# Substitutions in a nanobody directed at a glutamyl-tRNA reductase dimerisation domain protein

The starting design is a 118-residue nanobody (VHH) modelled against a largely helical surface of a tetrapyrrole biosynthesis glutamyl-tRNA reductase dimerisation domain-containing protein. All structures and binding outcomes here are predictions, with no experimental measurements behind them.

Target sequence, possibly a single domain: MIKSEMGSVSMRGTTPVLISELALAMKSLRESLAKRYGEVATEEMISRAMEASKAEGDINEIMSDLIDDVLFKILPKANINKDNIREMPQALKEVLRKMLEDMIMH

Starting binder sequence: EVQLVESGGGLVQPGGSLTLSCAASGSTSNIYVMAWYRQAPGKKRELVAGIRDGGRTIYADSVKGRFTISRDNAKNSVYLQMNSLRAEDTAVYYCAVTRSDDLGDFHWGQGTLVTVSS

This is the structural model for those sequences.
Amino acid sequence: MIKSEMGSVSMRGTTPVLISELALAMKSLRESLAKRYGEVATEEMISRAMEASKAEGDINEIMSDLIDDVLFKILPKANINKDNIREMPQALKEVLRKMLEDMIMH
Amino acid sequence: EVQLVESGGGLVQPGGSLTLSCAASGSTSNIYVMAWYRQAPGKKRELVAGIRDGGRTIYADSVKGRFTISRDNAKNSVYLQMNSLRAEDTAVYYCAVTRSDDLGDFHWGQGTLVTVSS
């Protein structure tokens, strides 16, 4: 089980199960983001998140730089259809909501 | 509805300075991101500088050390101090904002032209 809450992540389970849960979460997030922002912006956000996951250094600065790129470089280019954010699994809706809250507040 | 008015563009010699200003009016109570973008002829619009409501800034590599973004939250205004201007800084500069309740809904100004030429 992968659980993300309040800027922290916990993981419990065997390696194959954890990787499959990550894939399911990514698949659902891709579909939701693509409906809202289009495929190009979605793949840019996913790619940038993968770069951030590999970065070394202060995790707070790494996440702040990721948020800056999403806010200032990726989202301004997106076409947005606000009606396409629906039918997400509840756990993924909560993760996205908290990501957006952190971006807004900081 | 948010309305943006840019000012401060003009013709300047290489090495010169300009200050761009942008004032937001209308539904401004929760503006989160304010930024400057530019578009040169034949190029795509690109980020120049951005600032969050808490003051965290980002700059394009090409302008770091020469440009400074700032904001006045009481006036819902954002400024771009441009120093050591170069010919490649010639572009239409656009102010943009988002509100905290919809980060993907960018409001854009009509643009102000900056020309750097001898």

Numbering is sequential along each chain and follows no antibody scheme. The interface centres on target F72, which is surrounded by binder V33 and A35 (CDR1), L47 (framework), and R52 and I58 (CDR2). Binder Y37 hydrogen-bonds to its backbone. Nearby, binder Y32, V33, R52 and L103 cover target L71, while binder Y37, F106 and W108 meet target P76. Salt bridges join binder R52 and R56 to target D68, and binder D102 and D105 to target R36 and K82, respectively.

Each mutant is compared with the baseline, the best design up to that point.

## 1. G50V

The binder with G50V is predicted to be a far weaker hit than the baseline. In CDR2, G50 only grazes target F72, and with valine there the binder has no reliable placement. Glycine probably leaves room for the target's aromatic ring that a branched side chain would take up.

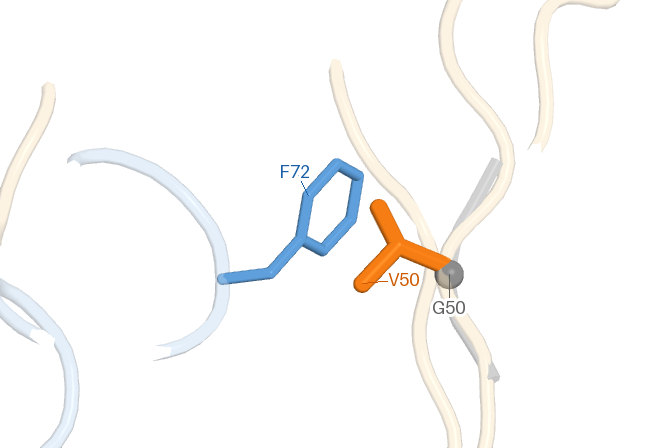
G50V beside target F72, with the old side chain in gray, the new one in orange and the target in blue. In every panel, a dashed line is a polar contact in that particular model; the text goes by what most predictions agree on, which may be fewer bonds.

## 2. R52S and S100D

After R52S and S100D, the predicted affinity is far lower, and no dependable complex emerges. Binder R52 forms a salt bridge with target D68, hydrogen-bonds to the S64 backbone and lies against I67, L71 and F72. Binder S100, in CDR3, has no stable contact. Serine at 52 is probably too short to replace arginine, although the added charge at 100 may also contribute.

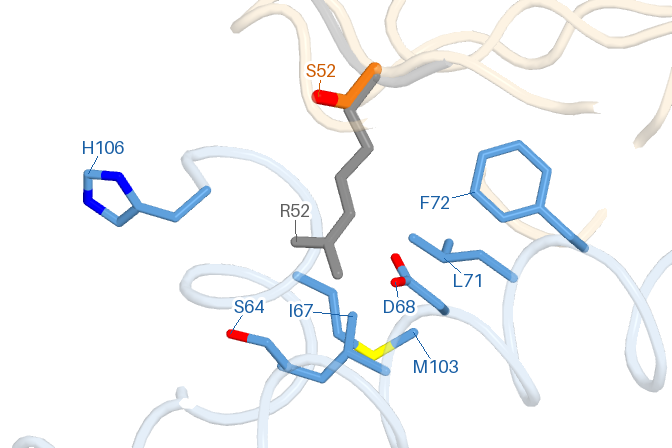
R52S among target residues including S64, I67, D68, L71 and F72.

## 3. T57H

According to the prediction, T57H makes the binder about as good at holding the target as before. Neither residue at this CDR2 position engages the target consistently, although both neighbours in the chain do. The starting design remains the baseline.

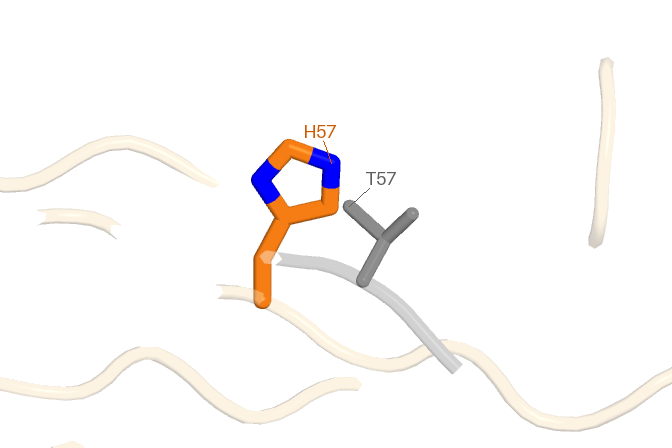
T57H, with no target residue near enough to be drawn.

## 4. Y32F and V33E

For Y32F with V33E, the computed verdict is a large loss. In CDR1, Y32 rests on target L71 and I104, and V33 on target L71 and F72, whereas the mutant cannot be placed with confidence. A carboxylate against this hydrophobic patch is a likelier cause than the missing hydroxyl, but the two changes are not separated.

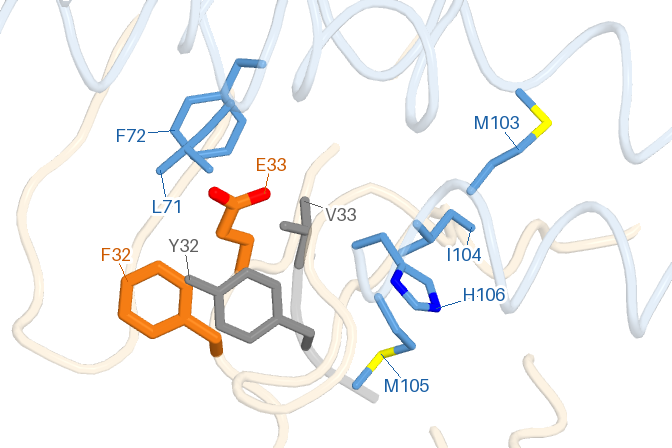
Y32F and V33E with target L71, F72 and M103 to H106.

## 5. I58V and D105E

Assuming the binder acquires I58V and D105E, the complex is expected to be about as stable as before. Valine keeps the contact with target F72 but gives up that with D68, and the longer glutamate in CDR3 loses the salt bridge to target K82. Both lost contacts appear dispensable here. Neither substitution is carried forward.

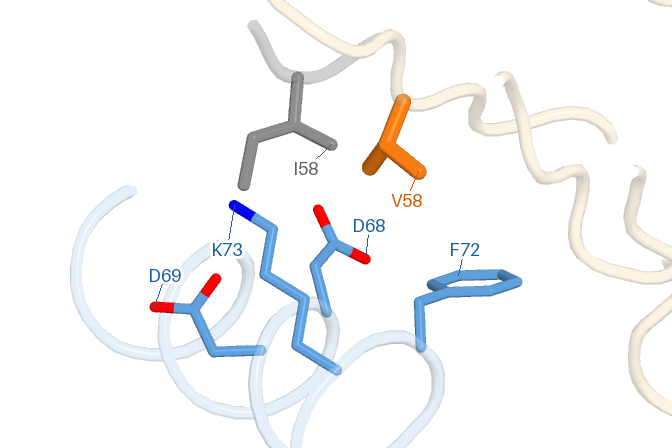
I58V with target D68, D69, F72 and K73.

## 6. R52Y and G54S

The binder with R52Y and G54S is predicted to be a stronger hit and becomes the baseline. Y52 replaces the salt bridge to target D68 with a hydrogen bond and still covers L71 and F72, though no longer S64 or I67. Binder position 54 has no stable contact before or after.

The binder also shifts. Its L103 backbone gains hydrogen bonds to target R36 and Y37, while its R56 exchanges packing on target S64 for a hydrogen bond and loses salt bridges to E61 and D65. Tyrosine plausibly suits a site where an acid borders hydrophobic residues, but the gain belongs to the pair.

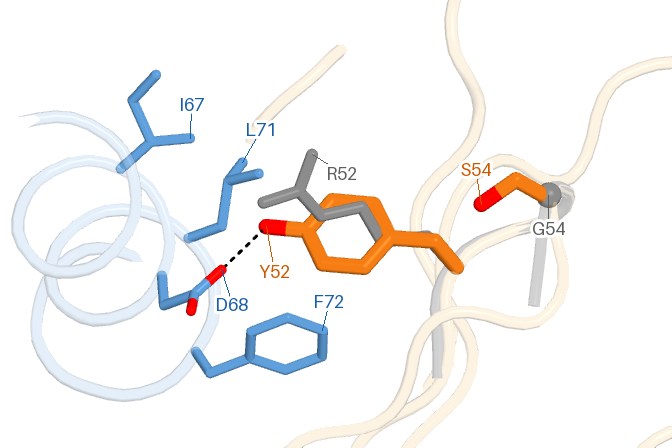
R52Y and G54S with target I67, D68, L71 and F72.

## 7. V33N and D102E

After V33N and D102E, the modelled affinity is lower. N33 still meets target F72, but E102 in CDR3 only brushes target R36, where aspartate forms a salt bridge. Binder L103 also loses its backbone hydrogen bond to target R36 and its packing on L71. The cost may come from a polar amide in the hydrophobic centre, a loosened CDR3, or both.

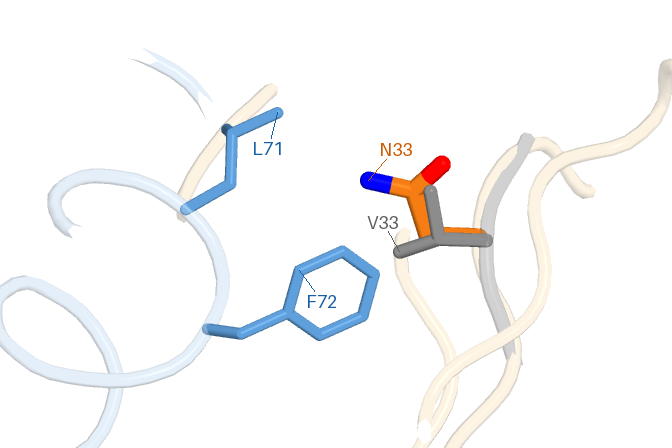
V33N with target L71 and F72.

## 8. S100L

According to the prediction, S100L makes the binder better at holding the target, and it joins R52Y and G54S in the baseline. Neither serine nor leucine makes a persistent target contact from this CDR3 position. The binder shifts, and its D102 loses the salt bridge to target R36. The contacts do not explain the improvement.

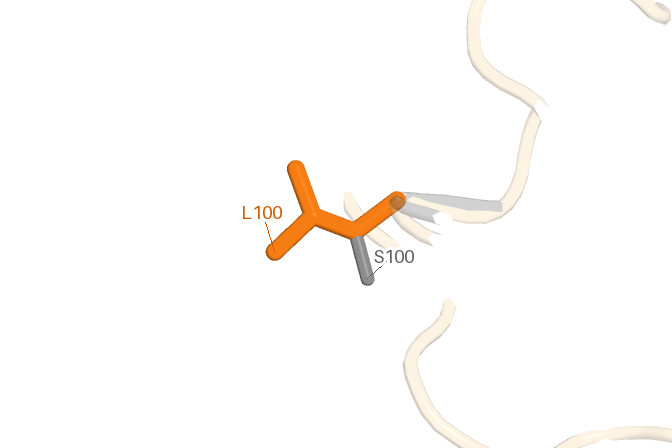
S100L, with no target residue within drawing distance.

## 9. V33I

For V33I, the computed verdict is neutral. In the baseline, V33 contacts target F72, and the longer isoleucine reaches L71 as well. The site seems to accept a slightly larger aliphatic side chain without rewarding it, and valine stays.

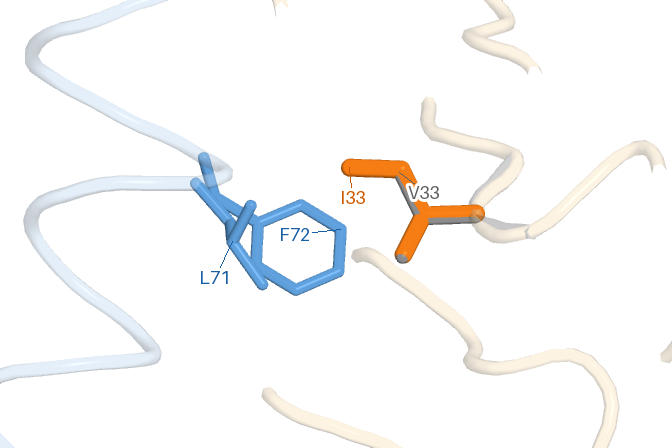
V33I with target L71 and F72.

## 10. Y52R and L100Y

Assuming the binder acquires Y52R and L100Y, the complex is expected to be less stable. R52 recovers its salt bridge to target D68 and its contacts with S64 and I67, but does not cover L71. Binder Y100 hydrogen-bonds to the backbone of target R97 and K98 and lies against target R97, L100 and E101.

As the pose shifts, binder R56 regains salt bridges to target E61 and D65, while binder L103 leaves target L71. Uncovering L71 may outweigh the added polar contacts, though neither substitution can be singled out.

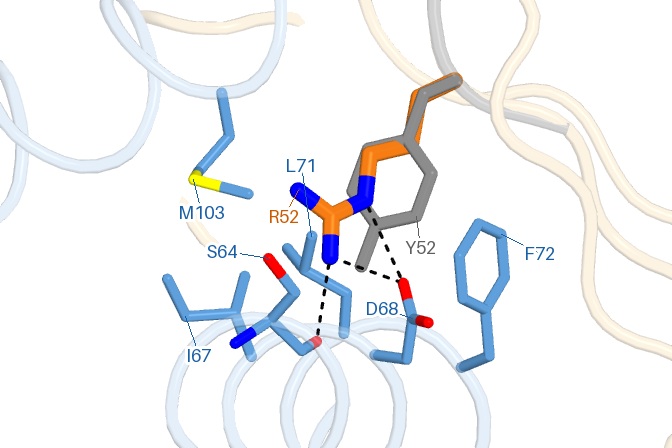
Y52R with target S64, I67, D68, L71, F72 and M103.

## 11. G50E

The binder with G50E is predicted to be a far weaker hit than the baseline. Glycine sits at the edge of contact with target F72, and glutamate leaves no convincing bound arrangement. Since hydrophobic valine and charged glutamate are both so costly, lack of space is the simplest inference.

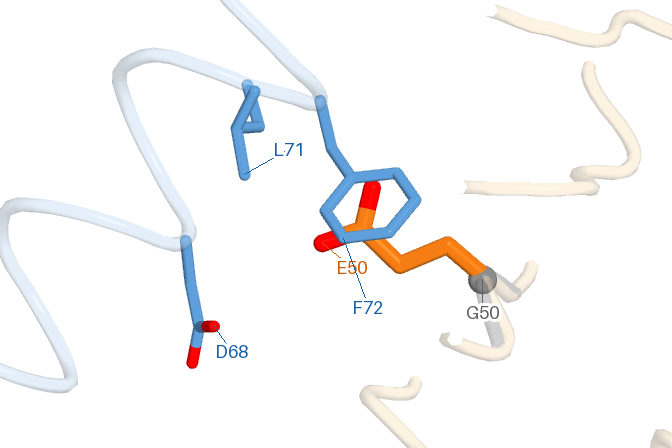
G50E with target D68, L71 and F72.

## 12. V33Y and L103W

After V33Y and L103W, the computed affinity is far lower, and the binding mode is uncertain. In the baseline, V33 touches target F72, while L103 covers target L71 and hydrogen-bonds through its backbone to target R36 and Y37. Either large aromatic replacement could crowd the centre of the interface.

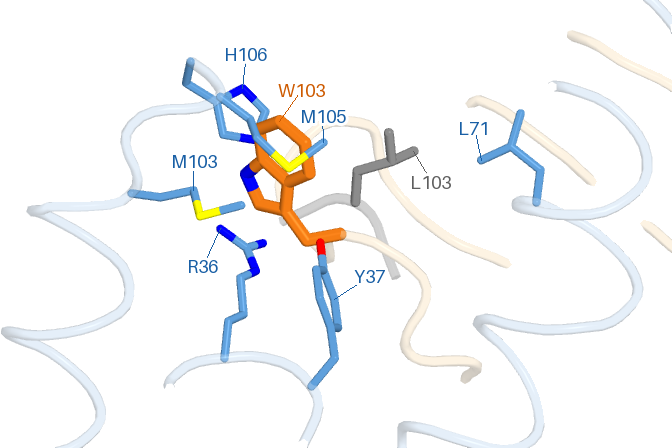
L103W among target residues including R36, Y37 and L71.

## 13. Y52W and G104T

According to the prediction, Y52W with G104T makes the binder far worse at holding the target, leaving no trustworthy pose. Tryptophan is bulkier than tyrosine and has no hydroxyl to offer target D68. G104, in CDR3, lightly touches target Y37 and L75, so threonine could crowd them or restrict the loop. Either change may be responsible.

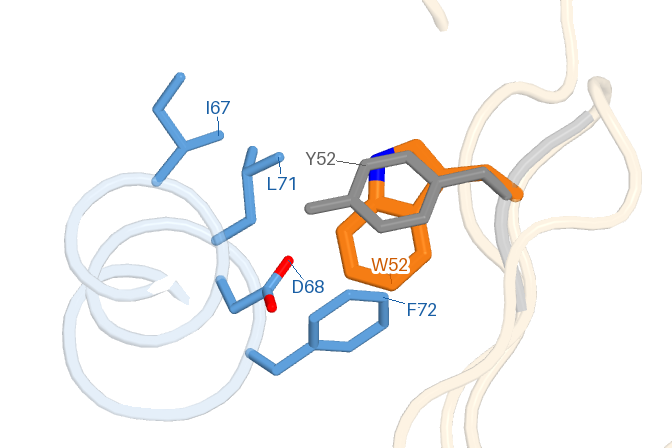
Y52W with target I67, D68, L71 and F72.

## 14. I58D and H107L

For I58D with H107L, the computed verdict is a large loss, with no well-defined complex. Binder I58 lies against target D68 and F72, whereas H107 in CDR3 has no regular target partner. Aspartate at 58 would remove hydrophobic cover and bring like charges together, which makes it the more plausible cause, although it is not tested alone.

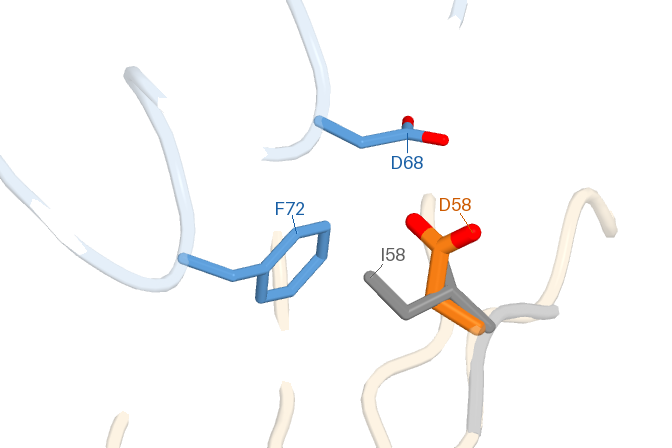
I58D with target D68 and F72.

## 15. R56H and D101Y

Assuming the binder acquires R56H and D101Y, the complex is expected to be roughly as stable as before. Binder position 56 trades a hydrogen bond to target S64 and a salt bridge to D68 for contact with I104. In CDR3, Y101 reaches target K93, where aspartate has no lasting contact. These changes may offset each other or simply matter little, and the baseline is unchanged.

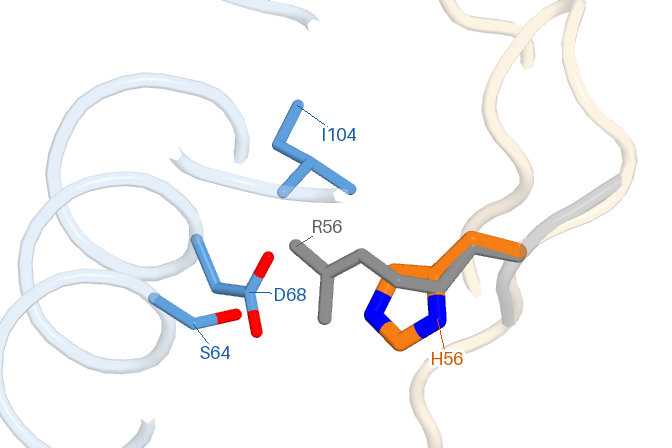
R56H with target S64, D68 and I104.

## 16. Y52L and I58L

The binder with Y52L and I58L is predicted to be a weaker hit than the baseline. L52 retains target F72 but loses both L71 and the hydrogen bond to D68. L58 meets target D68 and F72, as isoleucine does. The lost contacts point to position 52, though the altered branching at 58 could also matter.

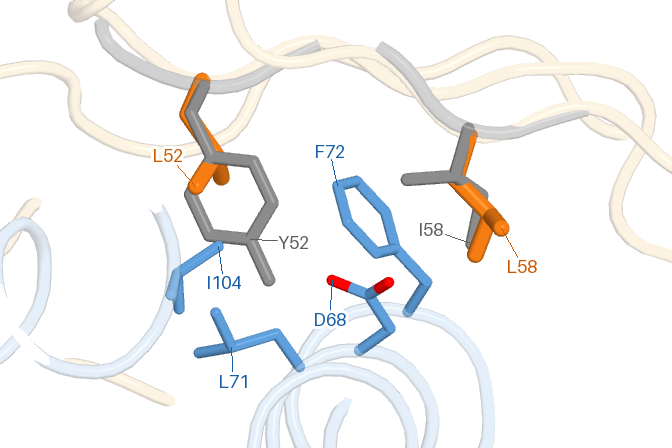
Y52L and I58L with target D68, L71, F72 and I104.

## 17. R56T and D102W

After R56T and D102W, the predicted affinity is far lower, and the binder finds no reliable position. Threonine is uncharged and probably too short to reproduce the bonds of R56 to target S64 and D68. Tryptophan adds considerable bulk where D102 only skims target R36. Because the R56H mutant tolerates losing those bonds, their absence alone seems an insufficient explanation.

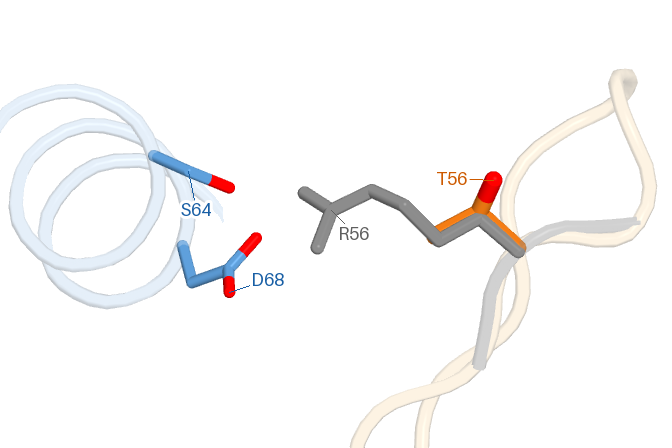
R56T with target S64 and D68.

## 18. Y32L and D102Y

For Y32L with D102Y, the computed verdict is a large gain, and both are kept. In the baseline, Y32 and D102 make only glancing contact with target L71 and R36, respectively. Binder L32 now rests on target L100, and binder Y102 lies along the target loop at I85, R86 and E87.

CDR2 gains packing too, with Y52 reaching target L100, S54 target I104 and R56 target M103. Leucine plausibly suits the hydrophobic helix face, while tyrosine offers the loop a broad, partly polar surface. Their separate contributions are unknown.

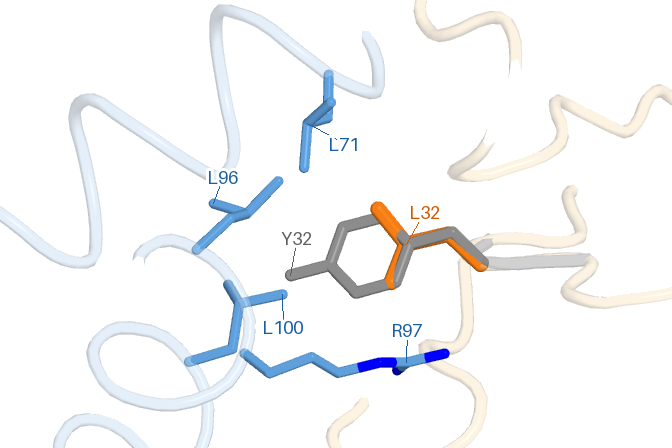
Y32L with target L71, L96, R97 and L100.

## The resulting design

The best design carries Y32L, R52Y, G54S, S100L and D102Y. It is predicted to bind far better than the starting design, and its interface is modelled with confidence.

Final binder sequence: EVQLVESGGGLVQPGGSLTLSCAASGSTSNILVMAWYRQAPGKKRELVAGIYDSGRTIYADSVKGRFTISRDNAKNSVYLQMNSLRAEDTAVYYCAVTRLDYLGDFHWGQGTLVTVSS

Target F72 remains enclosed, and CDR3 now engages an additional surface. Binder L100, which has no steady partner when first introduced, lies against target M88, K93, L96 and R97. Binder D101 forms a backbone hydrogen bond with target M88 and a salt bridge with K93, although it sits near the like-charged E87. In CDR2, D53 pairs with target R97.

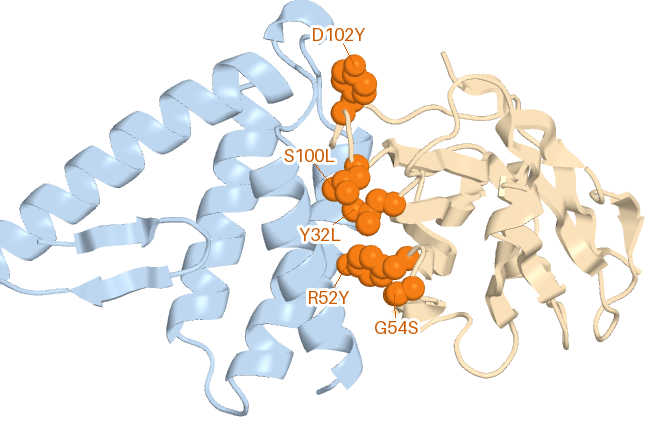
The whole final complex, with the target in pale blue, the binder in pale orange and side chains that differ from the start as orange spheres.

## What the target wants from a binder

The predictions favor a close-fitting, largely hydrophobic cover for target L71, F72 and P76. On the binder, this means glycine at 50, valine or isoleucine at 33 and 58, and tyrosine at 52, which combines packing with a hydrogen bond to target D68. Binder A35, Y37, L47, L103, F106 and W108 complete this surface, though none is tested individually.

They also favor extending the interface to the target's I85–M88 loop and K93–I104 helix, with leucine at binder position 100 and the pairing of leucine at 32 with tyrosine at 102. Several salt bridges, including those from binder positions 56, 102 and 105, can be lost without a net predicted penalty.

The clearest thing to avoid is a larger residue at binder position 50. Paired substitutions also argue, less directly, against polar or acidic residues at 33, an acid at 58, and large aromatic replacements at 33, 52 or 103 that exceed the size of the favored side chains.